Interviewer: Which surface of the target does the binder cover? These are the starting sequences.

Target, a low molecular weight phosphatase family protein from Methanoregulaceae: MPARLPRMCSIWRPGNAWRSTKDEKEARVMEPKTVLFICSFNSVRSQIAEGLLNARCPRRYRAFSAGVAPGGLSPYAVLVMREEGIDISSQKSKSLSAFPSMKFDFVVTMCDHAKLAATGAIPEGTTRIHRDFVSPSEVQENKELVFAEFRALREDIDAWLSDIFPDCPKTGEPGNRETEP

Minibinder, 93 residues: QGISIYPKPFSSLEDYKNPKNVDQQRAVGGMMVYQIYEGLKEGVSDEELIKRLKEFIREFLGVELSDEEAEKLYKRWKKIAENYLELYKELLQ

Designer: It covers several loops and a neighboring, largely hydrophobic helical patch, mainly with its second and fourth helices. Nothing here is measured; all structures and effects on binding are predictions.

Interviewer: Would the replacement N83E be worth keeping?

Designer: No, predicted binding declines sharply. N83, in binder helix 4, hydrogen-bonds to the backbone of target E141 and rests against target K143. With glutamate, no reliable binding position emerges. Losing the amide's hydrogen-bond donor may be why.

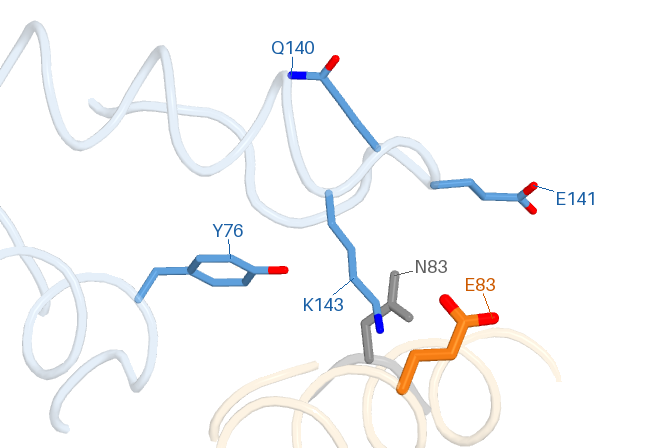
N83E near target E141 and K143, with the old side chain gray, the new one orange and target residues blue. Here and below, any dashes link polar atoms that lie close in one sampled model; the description keeps to bonds found in a majority of the models.

Interviewer: Does the I3V variant lose affinity?

Designer: No, predicted affinity is preserved. Binder loop residue I3 has no consistent contact, while valine meets target A117, apparently to little effect. The start remains the running best.

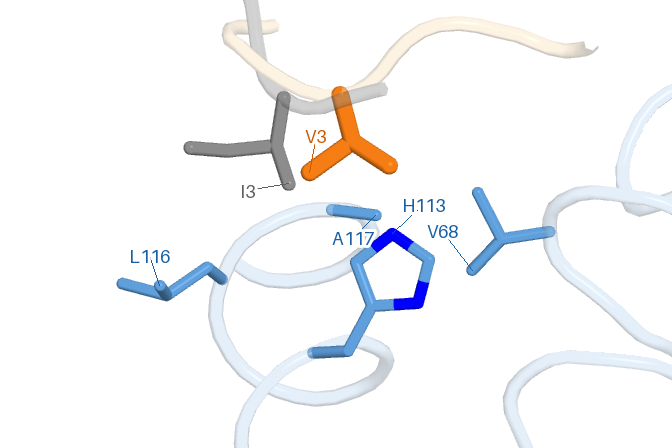
I3V with target V68, H113, L116 and A117.

Interviewer: Does A27V with E86Q give the target a stronger partner?

Designer: No, a weaker one is predicted, and its placement is uncertain. A27, in binder helix 2, sits against target F41, and E86, in helix 4, forms a salt bridge with target K143. Valine could crowd the ring and glutamine removes the charge, but their effects cannot be separated.

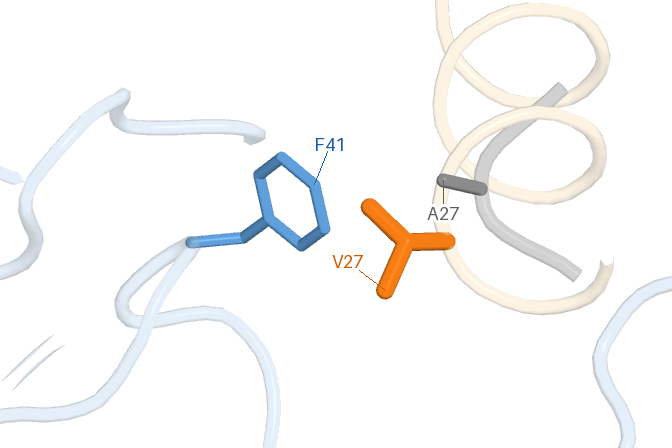
A27V with target F41.

Interviewer: What's the verdict on Y6R?

Designer: Indifferent: no real predicted change. The binder's loop tyrosine lies against target A69, whereas arginine finds no lasting partner, suggesting that this contact matters little. Y6 stays.

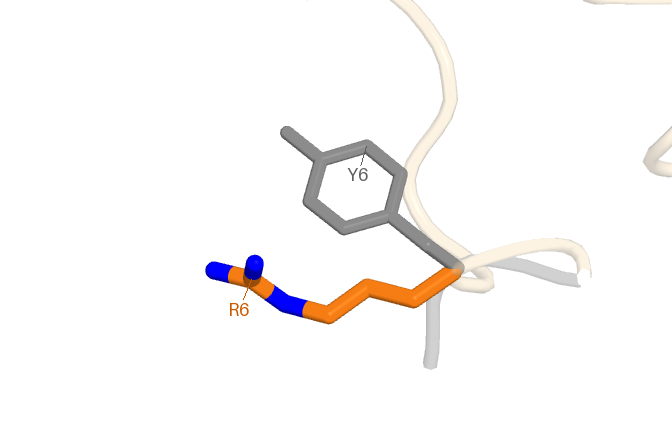
Y6R, with the old binder laid onto the new pose.

Interviewer: How would you categorize V33Y?

Designer: As affinity-reducing, by prediction. V33, in binder helix 2, only grazes target V139, and the tyrosine variant has no convincing bound arrangement. The ring may be too bulky there.

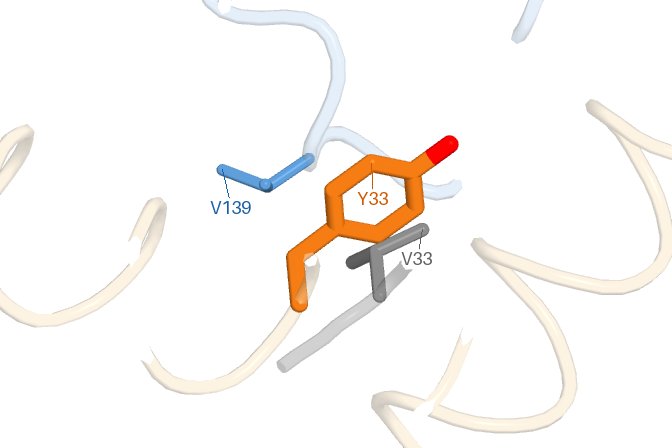
V33Y with target V139.

Interviewer: Would L91I be worth adopting?

Designer: Yes, predicted binding improves, making this the running best. In binder helix 4, isoleucine keeps leucine's packing against target P75, V78 and L79 and adds a backbone hydrogen bond to target R82. Its different branching may seat the helix end better.

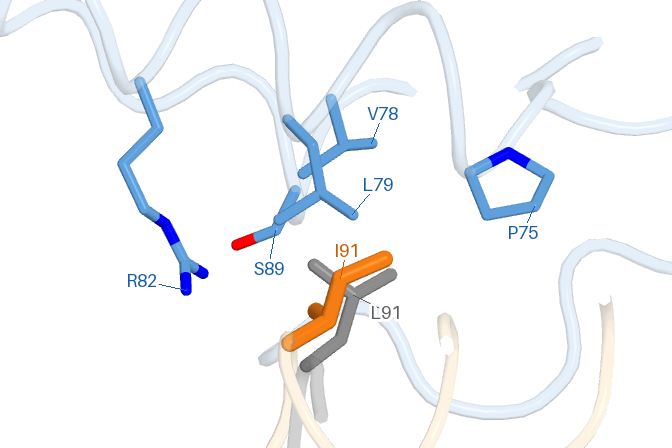
L91I with target P75, V78, L79 and R82.

Interviewer: With I91 in place, does Y6R lose affinity?

Designer: No, computed affinity holds. Arginine gives up tyrosine's contacts with target F41 and A69. Elsewhere, binder Y88 gains a hydrogen bond to the target backbone at L73, while binder R76 loses its own at target V139. These changes may offset each other, and Y6 stays.

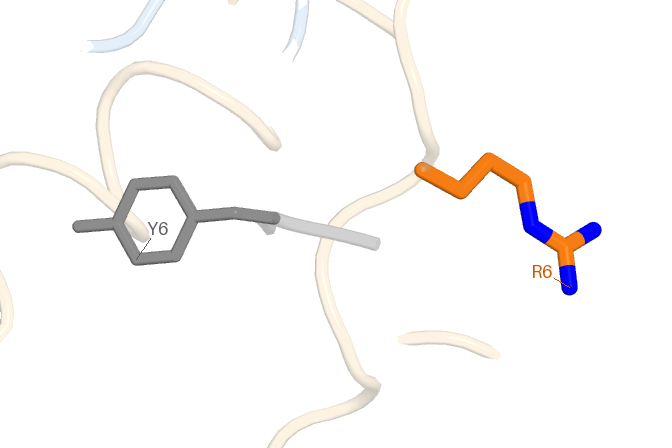
Y6R, with the old binder superimposed on the new pose.

Interviewer: Does V33I with W77L make a stronger partner than the running best?

Designer: No, an equivalent one is predicted, so the pair is set aside. The binder shifts, and I33 packs against target E138 and V139. In binder helix 4, L77 only brushes target V139, where tryptophan nestles against it. A gain and a loss may be cancelling.

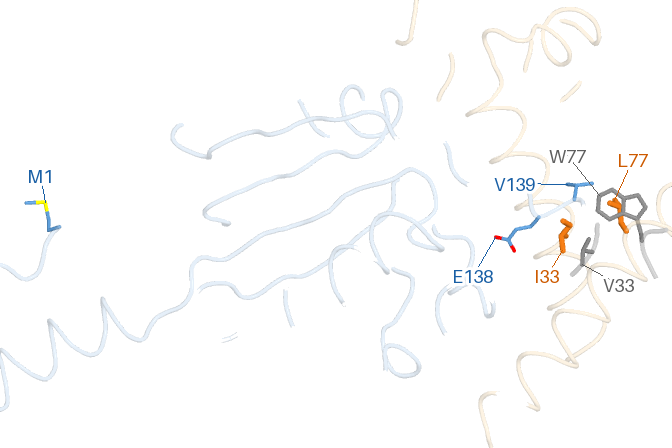
V33I and W77L with target E138 and V139.

Interviewer: What's the verdict on E86D?

Designer: Indifferent: modelled binding hardly moves. The shorter aspartate loses the salt bridge to target K143 and scarcely reaches it. Either nearby negative charge suffices or the bridge contributes little. E86 stays.

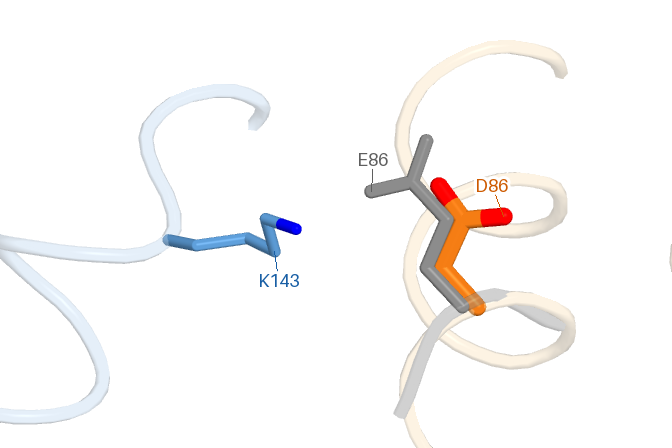
E86D with target K143.

Interviewer: Which category does Y6L fall into?

Designer: Affinity-neutral, as computed, so it is not carried forward. Leucine keeps contact with target A69 but not F41. Binder I5 now meets target H113, and binder Y88 hydrogen-bonds to the backbone of target L73. Position 6 seems tolerant.

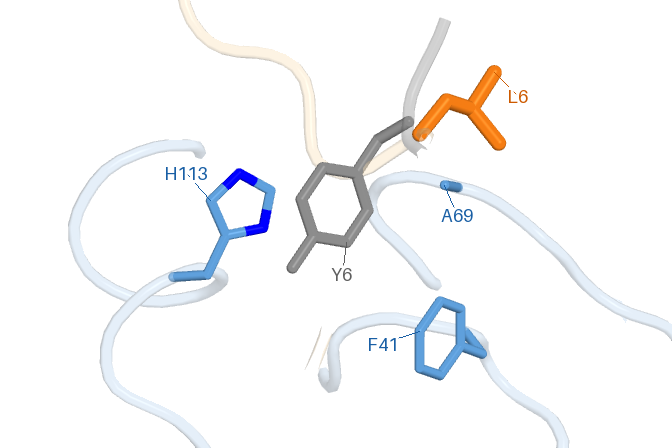
Y6L with target F41, A69 and H113.

Interviewer: Would L87P be worth keeping?

Designer: No, predicted binding falls steeply, leaving no dependable pose. Binder L87 sits among target P75, Y76, L79, K143 and F147. Proline offers less hydrophobic reach and lacks the backbone NH that a helix uses, so it probably distorts helix 4 too.

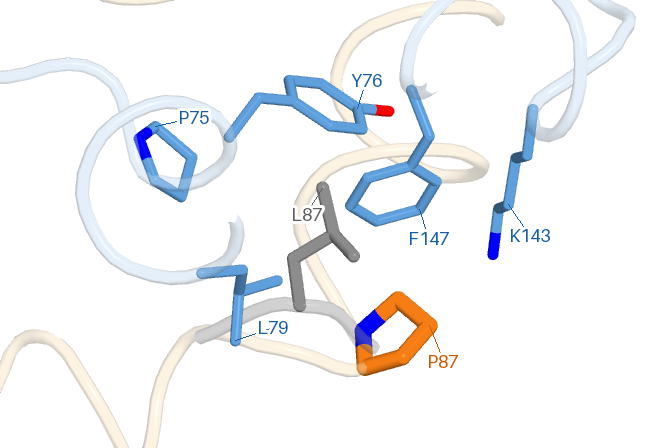
L87P with target P75, Y76, L79 and F147.

Interviewer: Does the variant with W77L and I80L lose affinity?

Designer: No, it gains predicted affinity and becomes the running best. In binder helix 4, L77 gives up tryptophan's contact with target V139, while L80, like isoleucine, lies along target V139, Q140 and E141. Binder D23 gains packing against target V134 and a hydrogen bond to the backbone of target S135, and binder R26 forms a salt bridge with target E149. Some packing against target E138 and E141 disappears. Helix 2 may sit better, but this comparison credits neither replacement alone.

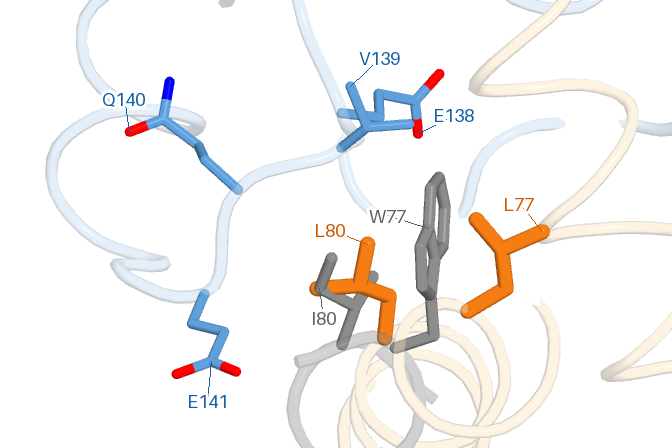
W77L and I80L with target V139, Q140 and E141.

Interviewer: Does R26L make a stronger partner?

Designer: No, a much weaker one is expected. R26, in binder helix 2, stretches along target S135, P136 and S137 and pairs with target E149. Leucine retains only the S137 contact. The binder shifts, its D23 moves toward target S40, and its M31 leaves target F41. Arginine's length and polar tip probably anchor the helix to this loop.

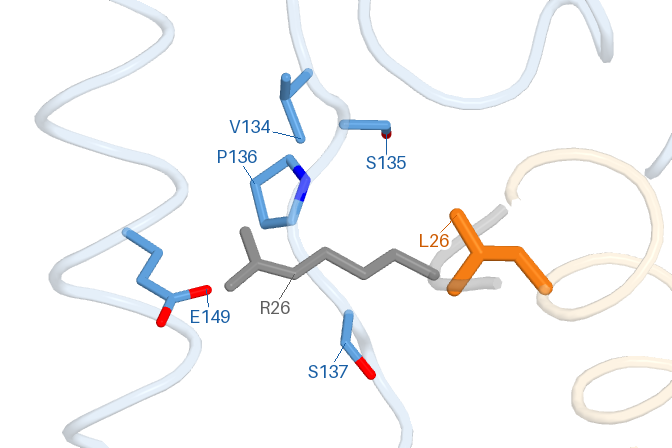
R26L with target S135, P136, S137 and E149.

Interviewer: What's the verdict on N83Y with I91E?

Designer: Unfavorable: far weaker predicted binding, with no trustworthy placement. Binder N83 otherwise rests against target K143, and binder I91 against target P75, V78 and L79. Charge on that hydrophobic patch is plausibly costly, but the bulky tyrosine may also contribute.

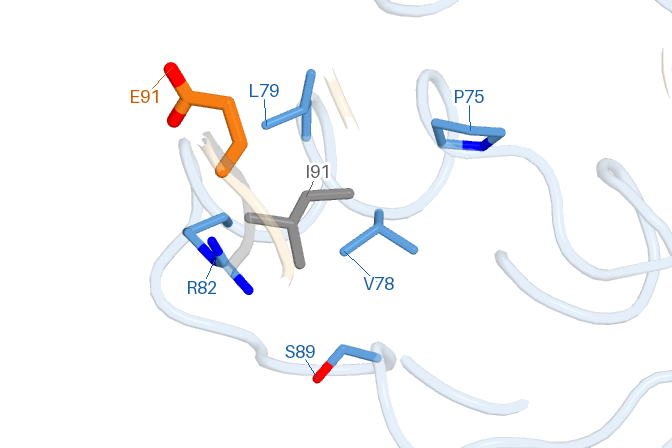
I91E with target P75, V78, L79 and R82.

Interviewer: How would you classify Y84N with L87F?

Designer: As strongly affinity-reducing in the predictions. Y84, in binder helix 4, covers target P75 and Y76 and hydrogen-bonds to target E138; asparagine merely skims target Y76 and K143. Binder F87 keeps most of leucine's neighbors but loses target P75. Disturbed packing around that proline may explain the drop, though either replacement could be responsible.

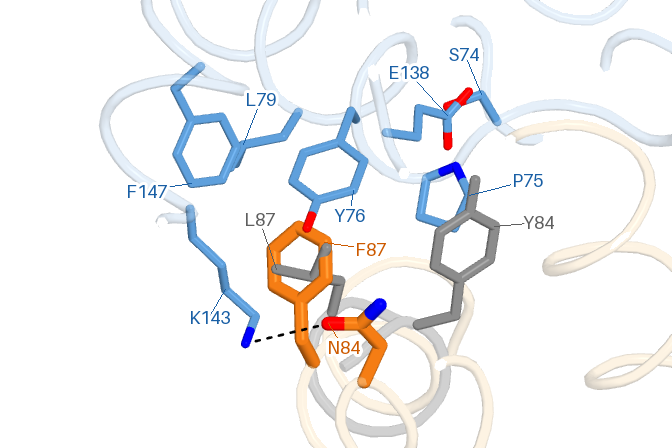
Y84N and L87F with target P75, Y76 and E138.

Interviewer: Would V33I be worth adding to the running best?

Designer: Yes, predicted binding improves greatly, and it is carried forward. Where valine hardly reaches target V139, isoleucine packs against both it and target E138. Binder P9, R26 and F60 also gain contacts with target H113, V134 and F41, respectively. One extra carbon seems to fill a space too small for tyrosine. This variant differs from the earlier V33I and W77L variant only by I80L, so L80 appears to help in this setting.

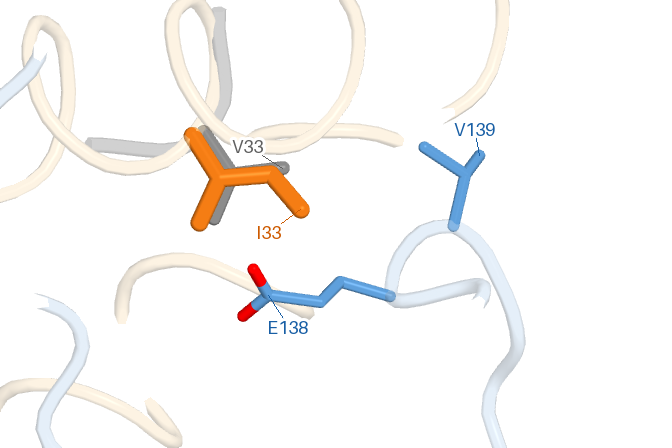
V33I with target E138 and V139.

Interviewer: Does the R26Y variant lose affinity?

Designer: Yes, predicted affinity is lost, so R26 stays. Tyrosine preserves the packing along target V134 to S137 but loses arginine's hydrogen bond to the backbone of target S135. Binder P9 also leaves target H113, although binder L77 meets target V139. Covering this loop seems insufficient without arginine's polar interactions.

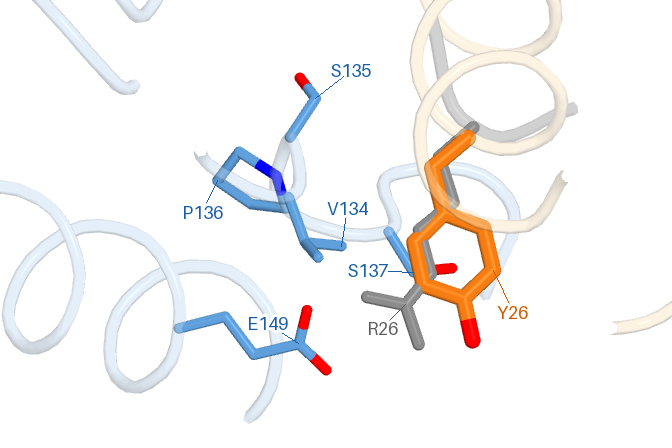
R26Y with target V134, S135, P136 and S137.

Interviewer: Which design is best overall?

Designer: The one carrying V33I, W77L, I80L and L91I. It is predicted to bind far better than the start, with a confidently modelled interface.

Its sequence: QGISIYPKPFSSLEDYKNPKNVDQQRAVGGMMIYQIYEGLKEGVSDEELIKRLKEFIREFLGVELSDEEAEKLYKRLKKLAENYLELYKEILQ

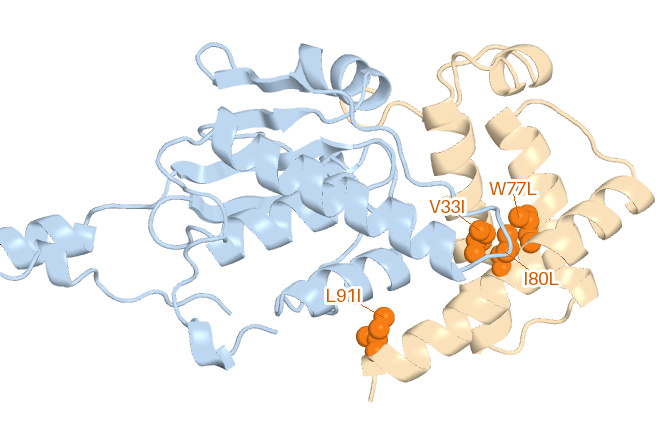
The final complex, with the target pale blue, the binder pale orange and side chains that differ from the start as orange spheres.

Interviewer: What does this target want from a binder?

Designer: The predictions favor two helices sharing the interface. On binder helix 4, they favor tyrosine at 84, leucine at 87 and isoleucine at 91 over the hydrophobic patch around target P75, with the tyrosine also hydrogen-bonding to target E138. Nearby, they prefer leucine at binder 80, alongside L77, and a small neutral amide at binder 83.

On binder helix 2, they favor arginine at 26 along the target's S135 loop and isoleucine at 33 against target E138 and V139. In the final model, binder D23 also pairs with target R45, while binder A27, V28 and M31, joined by F60 from helix 3, gather around target F41.

Binder positions 3 and 6 appear forgiving, and 86 accepts either acid. The predictions disfavor proline at 87, glutamate at 83, tyrosine at 33, and leucine or tyrosine at 26. They also disfavor A27V with E86Q, N83Y with I91E, and Y84N with L87F, though that evidence applies only to the pairs.